Design review of a minibinder against a DUF4352 domain-containing protein

The target is a DUF4352 domain-containing protein from a Gemmatimonadota bacterium.

Target sequence: MGDPPSAVGEPVDVTGRIELVNDPGAYDAETRVLDLWIRLKNVSAAPIAGPVEVEIRKFGSGMDDTFAEFAPEVLNADNGARGPGARFVYDEALGTEGVLPPGGVSGAMLWRFRLAEPIRVPNLHVYVTGREVP

Starting binder sequence: NEEKEFENLLRYYINFFLSLQSARLSAEQKVEASMDFLDKTKFPSEELMKDVFENFLDDIMESAPDEKEREKLSKRLYKFFEKKIEERR

In silico complex, binder last:
């Protein structure tokens, strides 16, 4: 029997180490579909190992339930969630190394939303996990 | 045109707001940045400007450490917003 399994690869909170970079996107007024192309930038001094997962924790104004009905619907989350809890997994976007080095920027992933009527500006709060590199 | 202006607003606002979430700014720093955004951004309508303001206000309510600072910063942001709305009209 070998040594006990390492804690390497357990996800940790890297929200404060990641800056979201928004490439040009698109909005279709007829369908109210908003496309955002989002890259991850590691703004910390240490590498972040993938997969790096972004969870949308909240959107809309954040006021009580009176604004919940104006929240956008997430159309293409990797976990199939359509509201809070929607997750986008940056794996292939980290390249063949699967690591986001200090100052490194990932490939873009599409975040697609349908906006409610009346149209409100989305208020996105995110939580990001990744893994430490020894 | 109006659709392009709306697309620009959405793109710029979301990038700004996501940056605010990444940065570990104090509530006061968030108010400063938010006022700057409201000042520099061309809004397609008063309604959308109000939406953005309400999102900023909500963020301060979550970020401020105590009631005294929350009230102080909220009043400052609200007063600035009223000024910007008046200028638009």
């Amino acid at each position: 029997m070998g040594d006990p399994p390492s804690a390497v690869g357990e996800p940790v909170d890297v929200t404060g180490r990641i800056e979201l970079v928004n490439d040009p996107g698109a909005y279709d007024a007829e369908t109210r579909v908003l496309d955002l192309w989002i890259r991850l930038k590691n703004v910390s001094a240490a590498p972040i190992a993938g997969p790096v997962e972004v969870e949308i924790r909240k959107f809309g104004s954040g006021m009580d339930d009176t604004f919940a009905e104006f929240a956008p619907e997430v159309l293409n989350a990797d976990n199939g969630a359509r509201g809070p809890g929607a997750r986008f997994v940056y794996d292939e976007a980290l390249g063949t190394e699967g690591v986001l080095p200090p100052g490194g920027v990932s490939g873009a992933m599409l975040w697609r939303f349908r906006l409610a009527e009346p149209i409100r500006v989305p208020n996105l709060h995110v939580y990001v996990t990744g893994r430490e590199v020894p | 045109n109006e659709e392009k202006e709306f697309e620009n607003l959405l793109r710029y606002y979301i990038n700004f707001f996501l940056s605010l979430q990444s940065a570990r700014l104090s509530a006061e720093q968030k108010v400063e940045a938010s006022m700057d955004f409201l000042d520099k951004t061309k809004f397609p309508s008063e309604e959308l400007m109000k939406d953005v303001f309400e999102n900023f206000l909500d963020d301060i309510m979550e970020s401020a450490p105590d009631e005294k600072e929350r009230e102080k910063l909220s009043k400052r942001l609200y007063k600035f917003f009223e000024k910007k709305i008046e200028e638009r009209r």

All structures and binding effects described here were computed rather than measured.

The variant R24H+E54K ranked about the same as the starting design. In a binder loop, Arg24 had only grazed the target's Gly16, whereas His24 hydrogen-bonded to its backbone and packed against it and the target's Val43. On binder helix 3, replacing Glu54 with lysine removed a salt bridge to the target's Arg120. Gain and loss may have cancelled, and the starting design remained the current lead.

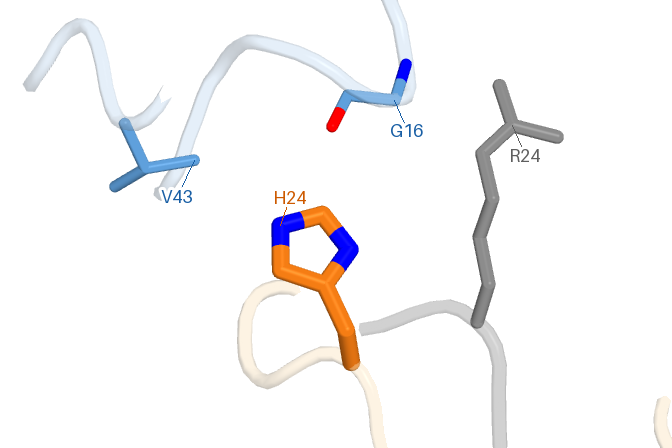
R24H beside target Gly16 and Val43, with the old side chain gray, the new one orange and target residues blue. These views use one predicted model apiece and draw its polar contacts as dashes; some don't hold up in repeat predictions, and the text doesn't count them.

D58E left predicted affinity essentially unchanged. The longer acid kept the salt bridge that binder Asp58 had made with target Lys58 and added a hydrogen bond to target Asn123, but the binder's Leu10 and Leu18 lost some packing. The mutation was not kept.

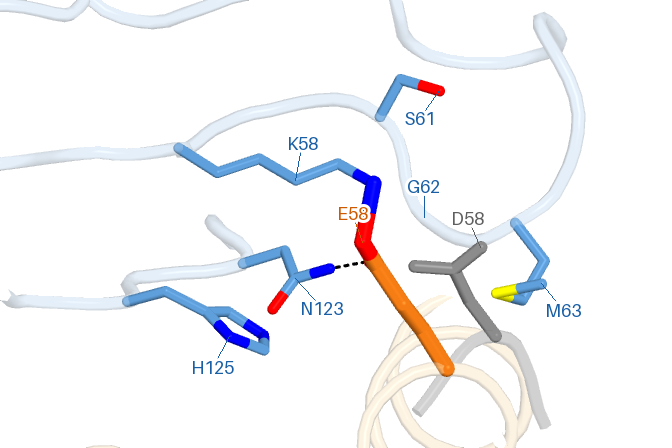
D58E with target Lys58, Asn123 and His125.

N55Q+D58H also had no clear predicted effect and was set aside. Binder Asn55 had hydrogen-bonded to the backbone of target Val121, while the longer glutamine bonded to target Asn123 and touched Phe67. Binder His58 traded the salt bridge for packing against the target's Ser61 and Gly62, suggesting that this part of helix 3 has alternative ways to meet the surface.

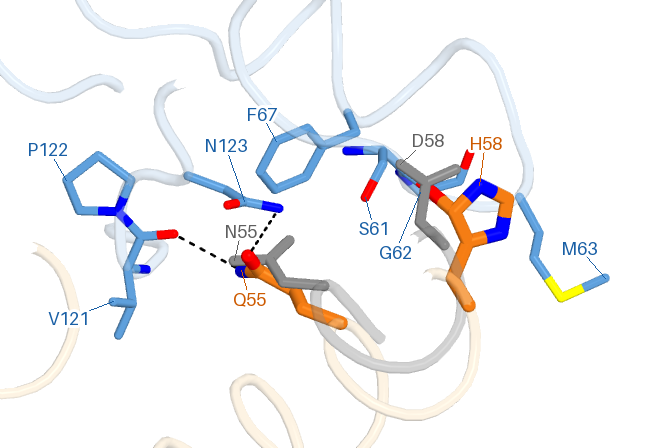
N55Q+D58H with target Ser61, Gly62, Phe67, Val121 and Asn123.

Q21L+R24Y ranked worse, so the current lead stood. Gln21, on binder helix 1, had hydrogen-bonded to the target's His125, which a leucine side chain cannot do, and binder Arg24 had made little contact. The variant could not be placed reliably on the target, leaving the cause uncertain.

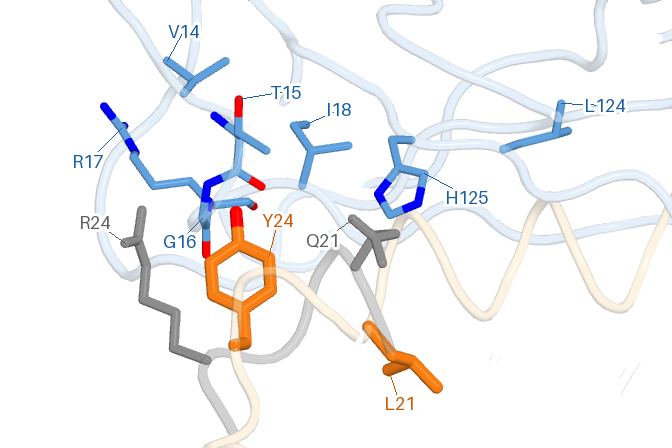
Q21L+R24Y laid onto the earlier design's pose, near target Gly16, Leu124 and His125.

With D51N, predicted affinity increased greatly, and this variant became the current lead. Asp51 on binder helix 3 had formed a salt bridge with target Arg120. Asn51 still packed against that arginine but now hydrogen-bonded to the backbone of target Val121. An amide can donate a hydrogen bond where a carboxylate cannot, and a neutral group is easier to bury, so either property may have outweighed the lost charge pair. Binder Leu9 and Leu10 also gained packing against target Val121 and Leu115, respectively.

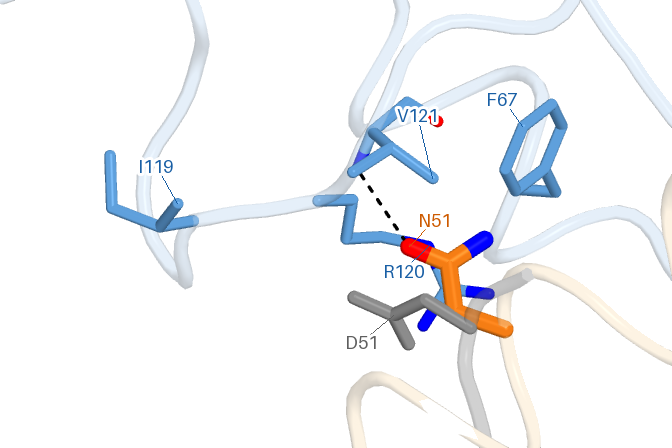
D51N with target Arg120 and Val121.

R11F+E46D was predicted to bind better, and both mutations were carried forward. Arg11 on binder helix 1 had made no persistent contact in the current lead, whereas Phe11 lay against the target's Gly25, Ala26, Tyr27, Leu34 and Leu36. A flat, nonpolar ring suits such a hydrophobic patch. Binder position 46 stayed off the interface, making the ring the likelier cause, although this pair did not isolate it.

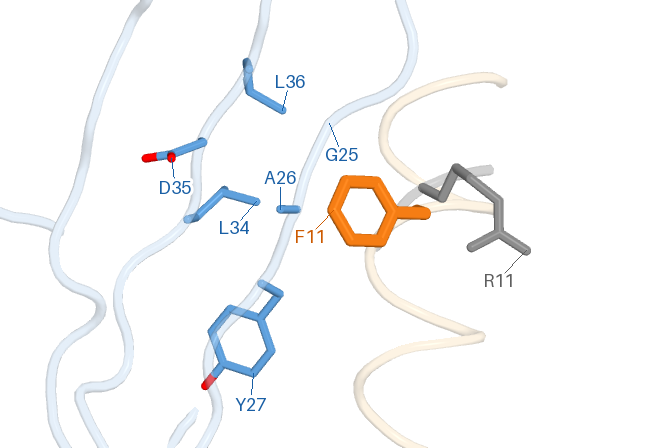
R11F with target Gly25, Ala26, Tyr27, Leu34 and Leu36.

The predicted effect of L10Y+R24W was strongly negative, and the variant was dropped. Binder Leu10 had fitted among the target's Tyr27, Leu34 and Pro122, while binder Arg24 only brushed the surface. Tyrosine may be too large or polar for the leucine's site, but no dependable binding pose emerged, and the tryptophan could also have been responsible.

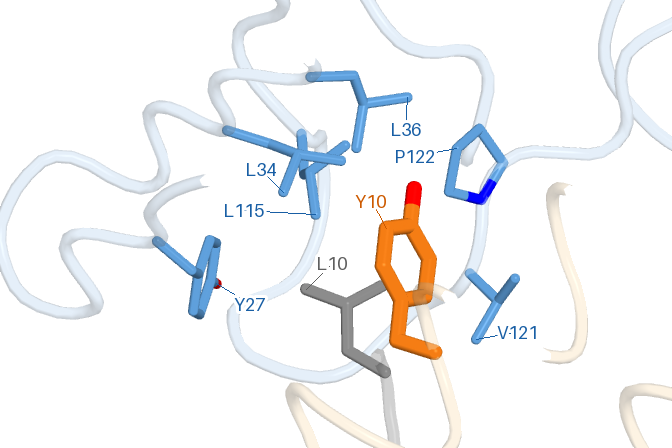
L10Y with target Tyr27, Leu34, Val121 and Pro122.

F6I+F11T ranked far worse than the current lead. Phe6 on binder helix 1 had covered the target's Tyr27, Leu115, Ile119 and Arg120, of which isoleucine reached only Tyr27. Binder Thr11 scarcely met the patch that phenylalanine had filled. Shrinking both rings probably left too much hydrophobic surface uncovered, and neither mutation was kept.

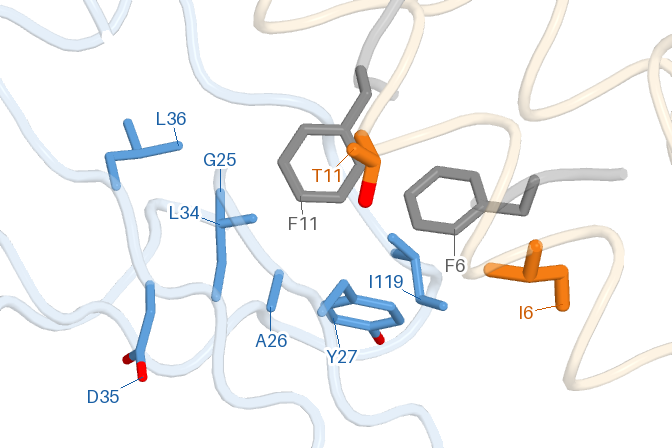
F6I+F11T with target Gly25, Tyr27, Leu34, Leu36 and Ile119.

Predicted affinity decreased with E3R+N51D, which was discarded. Binder position 3 rested on target Ala29 as either glutamate or arginine. Restoring binder Asp51 brought back the salt bridge to target Arg120 but removed the hydrogen bond to the Val121 backbone. This agreed with the earlier preference for asparagine, though Arg3 may have contributed.

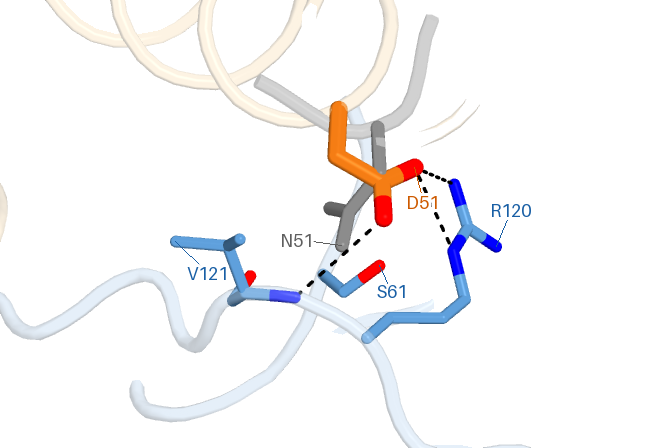
N51D with target Ser61, Arg120 and Val121.

S22I+D59A was predicted to bind worse and was not adopted. Ser22 in the binder loop had touched target Glu19, whereas isoleucine found no lasting partner. On binder helix 3, alanine could not keep Asp59's hydrogen bond to target His125, and neighboring Asp58 lost its bond to target Asn123. Nonpolar side chains appeared to offer little at these polar edges.

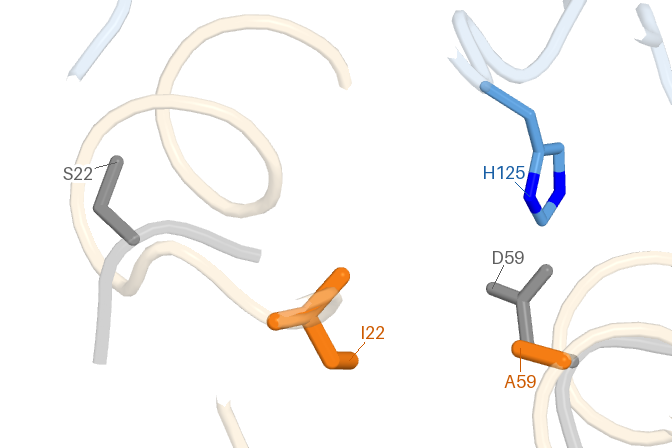
S22I+D59A near target His125, with the old binder laid onto the new pose.

For E7I+F11R, the predicted effect was strongly negative, leaving the current lead in place. Binder position 7 packed against target Tyr27 both before and after. Binder Arg11, however, left the hydrophobic patch and only skimmed target Asn22 and Asp23, while binder Ile14 lost contact with target Leu34 and Leu36. Removing the ring was the more plausible cause.

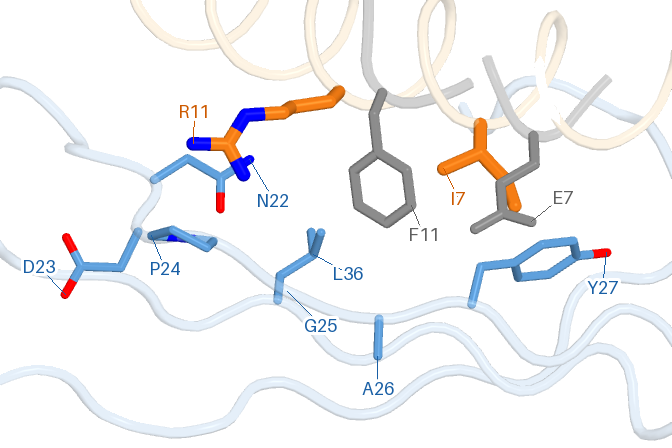
E7I+F11R with target Asn22, Asp23, Tyr27 and Leu36.

L10M+E54F ranked worse and was also dropped. Binder Met10 kept leucine's contacts with target Tyr27, Leu34 and Pro122, and binder Phe54 lay against target Met63 where glutamate had touched Phe67. The binder's Phe6 and Ile14 both lost some packing, which may indicate a disturbed helix 1, but the contacts did not show which mutation was responsible.

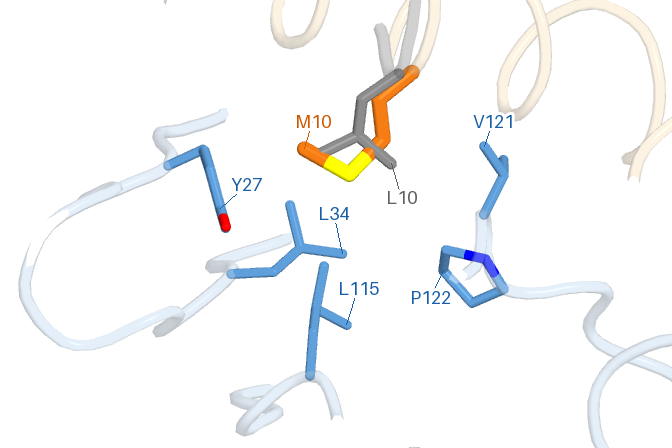
L10M with target Tyr27, Leu34, Leu115 and Pro122.

A23E+F80H increased predicted affinity and became the current lead. In the binder loop, Glu23 reached the target's Gly16, whereas alanine had made no steady contact. Position 80, on binder helix 4, stayed away from the target with either side chain. So small a change in contacts did not really explain the gain.

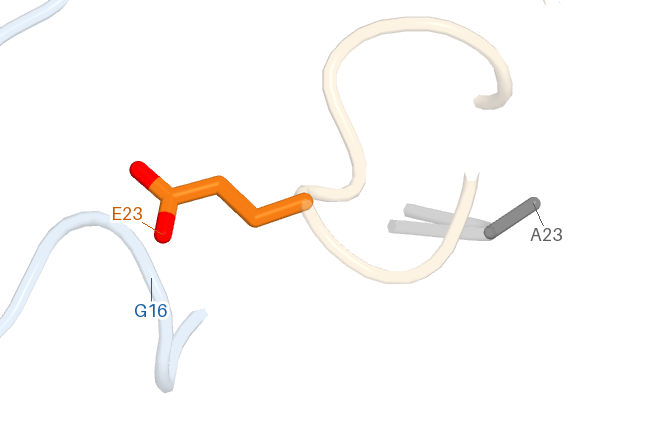
A23E beside target Gly16, with the old binder laid onto the new pose.

F11Y+N51W was predicted to bind far worse, and neither mutation was retained. Tyrosine added a hydroxyl to the binder ring that had rested on target Gly25, Ala26, Tyr27 and Leu34. Tryptophan put a bulky group where binder Asn51 had bonded to the target's Val121 backbone. The modelled pose was too uncertain to tell whether one change or both were harmful.

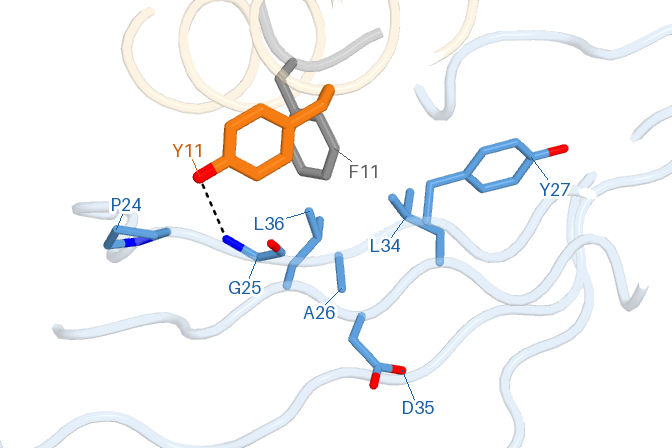
F11Y with target Gly25, Ala26, Tyr27 and Leu34.

F17N+D59T ranked level with the current lead and did not replace it. Phe17 on binder helix 1 had packed along the target's Asn123, Leu124 and His125, while asparagine hydrogen-bonded to the Leu124 backbone instead. Binder Thr59 preserved aspartate's bond to target His125, and binder Gln21 and Glu62 gained bonds to it as Asp58 lost its own. Polar contacts may have compensated for the missing ring.

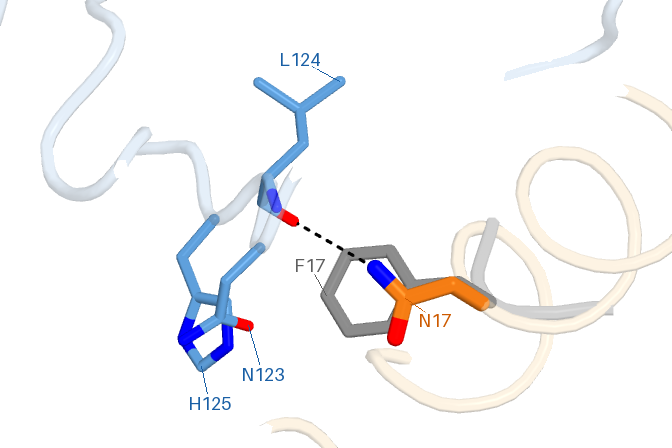
F17N with target Asn123, Leu124 and His125.

F11Q sharply decreased predicted affinity and was rejected. Binder Gln11 made only glancing contact with the target's Asn22 to Gly25, giving up phenylalanine's packing against Ala26, Tyr27 and Leu34. As a lone mutation, it showed that the prediction depended heavily on Phe11, probably because a flexible polar chain cannot cover this patch as the ring does.

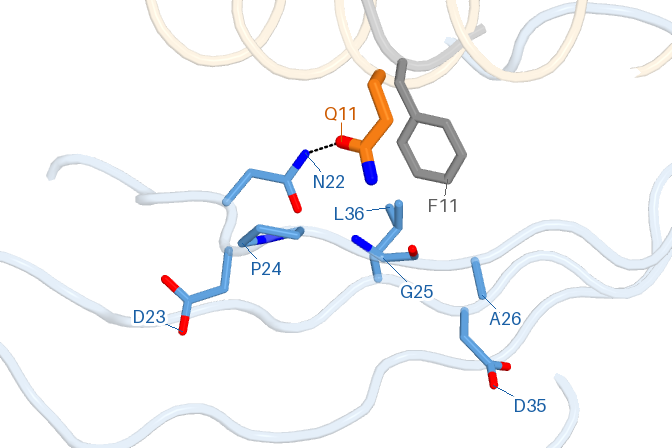
F11Q with target Asn22, Asp23, Pro24, Gly25 and Ala26.

The predicted effect of Q21N+D59T was positive, and both mutations entered the current lead. Binder Asn21, like glutamine before it, only lightly touched target Leu124 and His125, and binder Thr59 gave up aspartate's hydrogen bond to His125. The gains lay elsewhere: binder Tyr13 packed against target Pro122 and bonded to its backbone, and binder Arg24 settled on target Val43. The benefit may therefore have been indirect, and neither mutation could be credited alone.

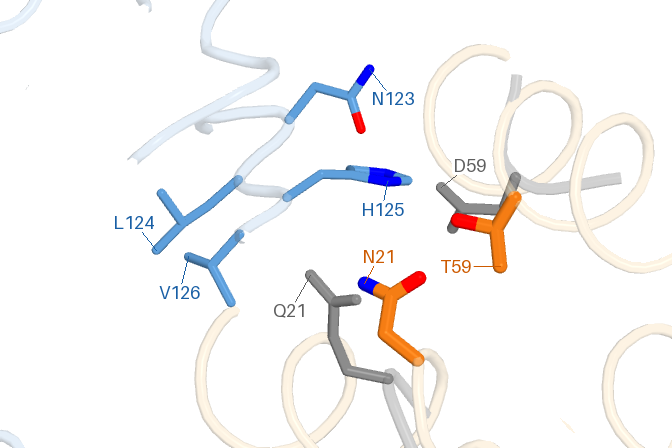
Q21N+D59T with target Asn123, Leu124, His125 and Val126.

That variant was the best overall. It carried R11F+Q21N+A23E+E46D+D51N+D59T+F80H, ranked far better than the starting design and had a confidently predicted interface.

Final binder sequence: NEEKEFENLLFYYINFFLSLNSERLSAEQKVEASMDFLDKTKFPSDELMKNVFENFLDTIMESAPDEKEREKLSKRLYKHFEKKIEERR

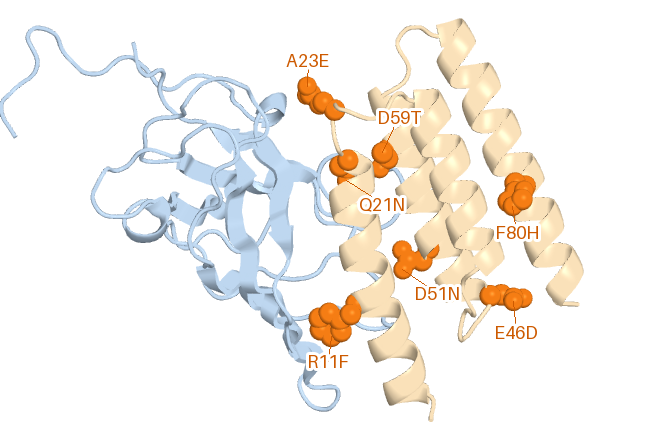
The final complex, with the target pale blue, the binder pale orange and side chains that differ from the start as orange spheres.

The predictions favor a binder whose helix 1 covers the target's hydrophobic surface around Tyr27, Leu34, Leu36, Leu115 and Val121. Phenylalanine at binder position 11 had the firmest support, since every variant replacing it ranked far worse. Phe6, Leu10 and Ile14 completed that face, with Tyr13 against target Pro122, although Phe6 and Leu10 were changed only in pairs and Ile14 and Tyr13 never were. On helix 3, the predictions favor neutral asparagine at binder position 51, bonding to the target's Val121 backbone, over an aspartate paired with Arg120. Binder Asn55 also bonded to that backbone, and Asp58 and Glu62 paired with target Lys58, but positions 55 and 58 tolerated other polar residues, as did position 17.

The predictions argue most clearly against polar or small side chains at binder position 11 and against restoring the acid at 51. On weaker evidence from paired mutations, they also disfavor shrinking Phe6, replacing Leu10, putting tyrosine or tryptophan at 24 or tryptophan at 51, and placing nonpolar residues at the edge positions 21, 22, 54 and 59.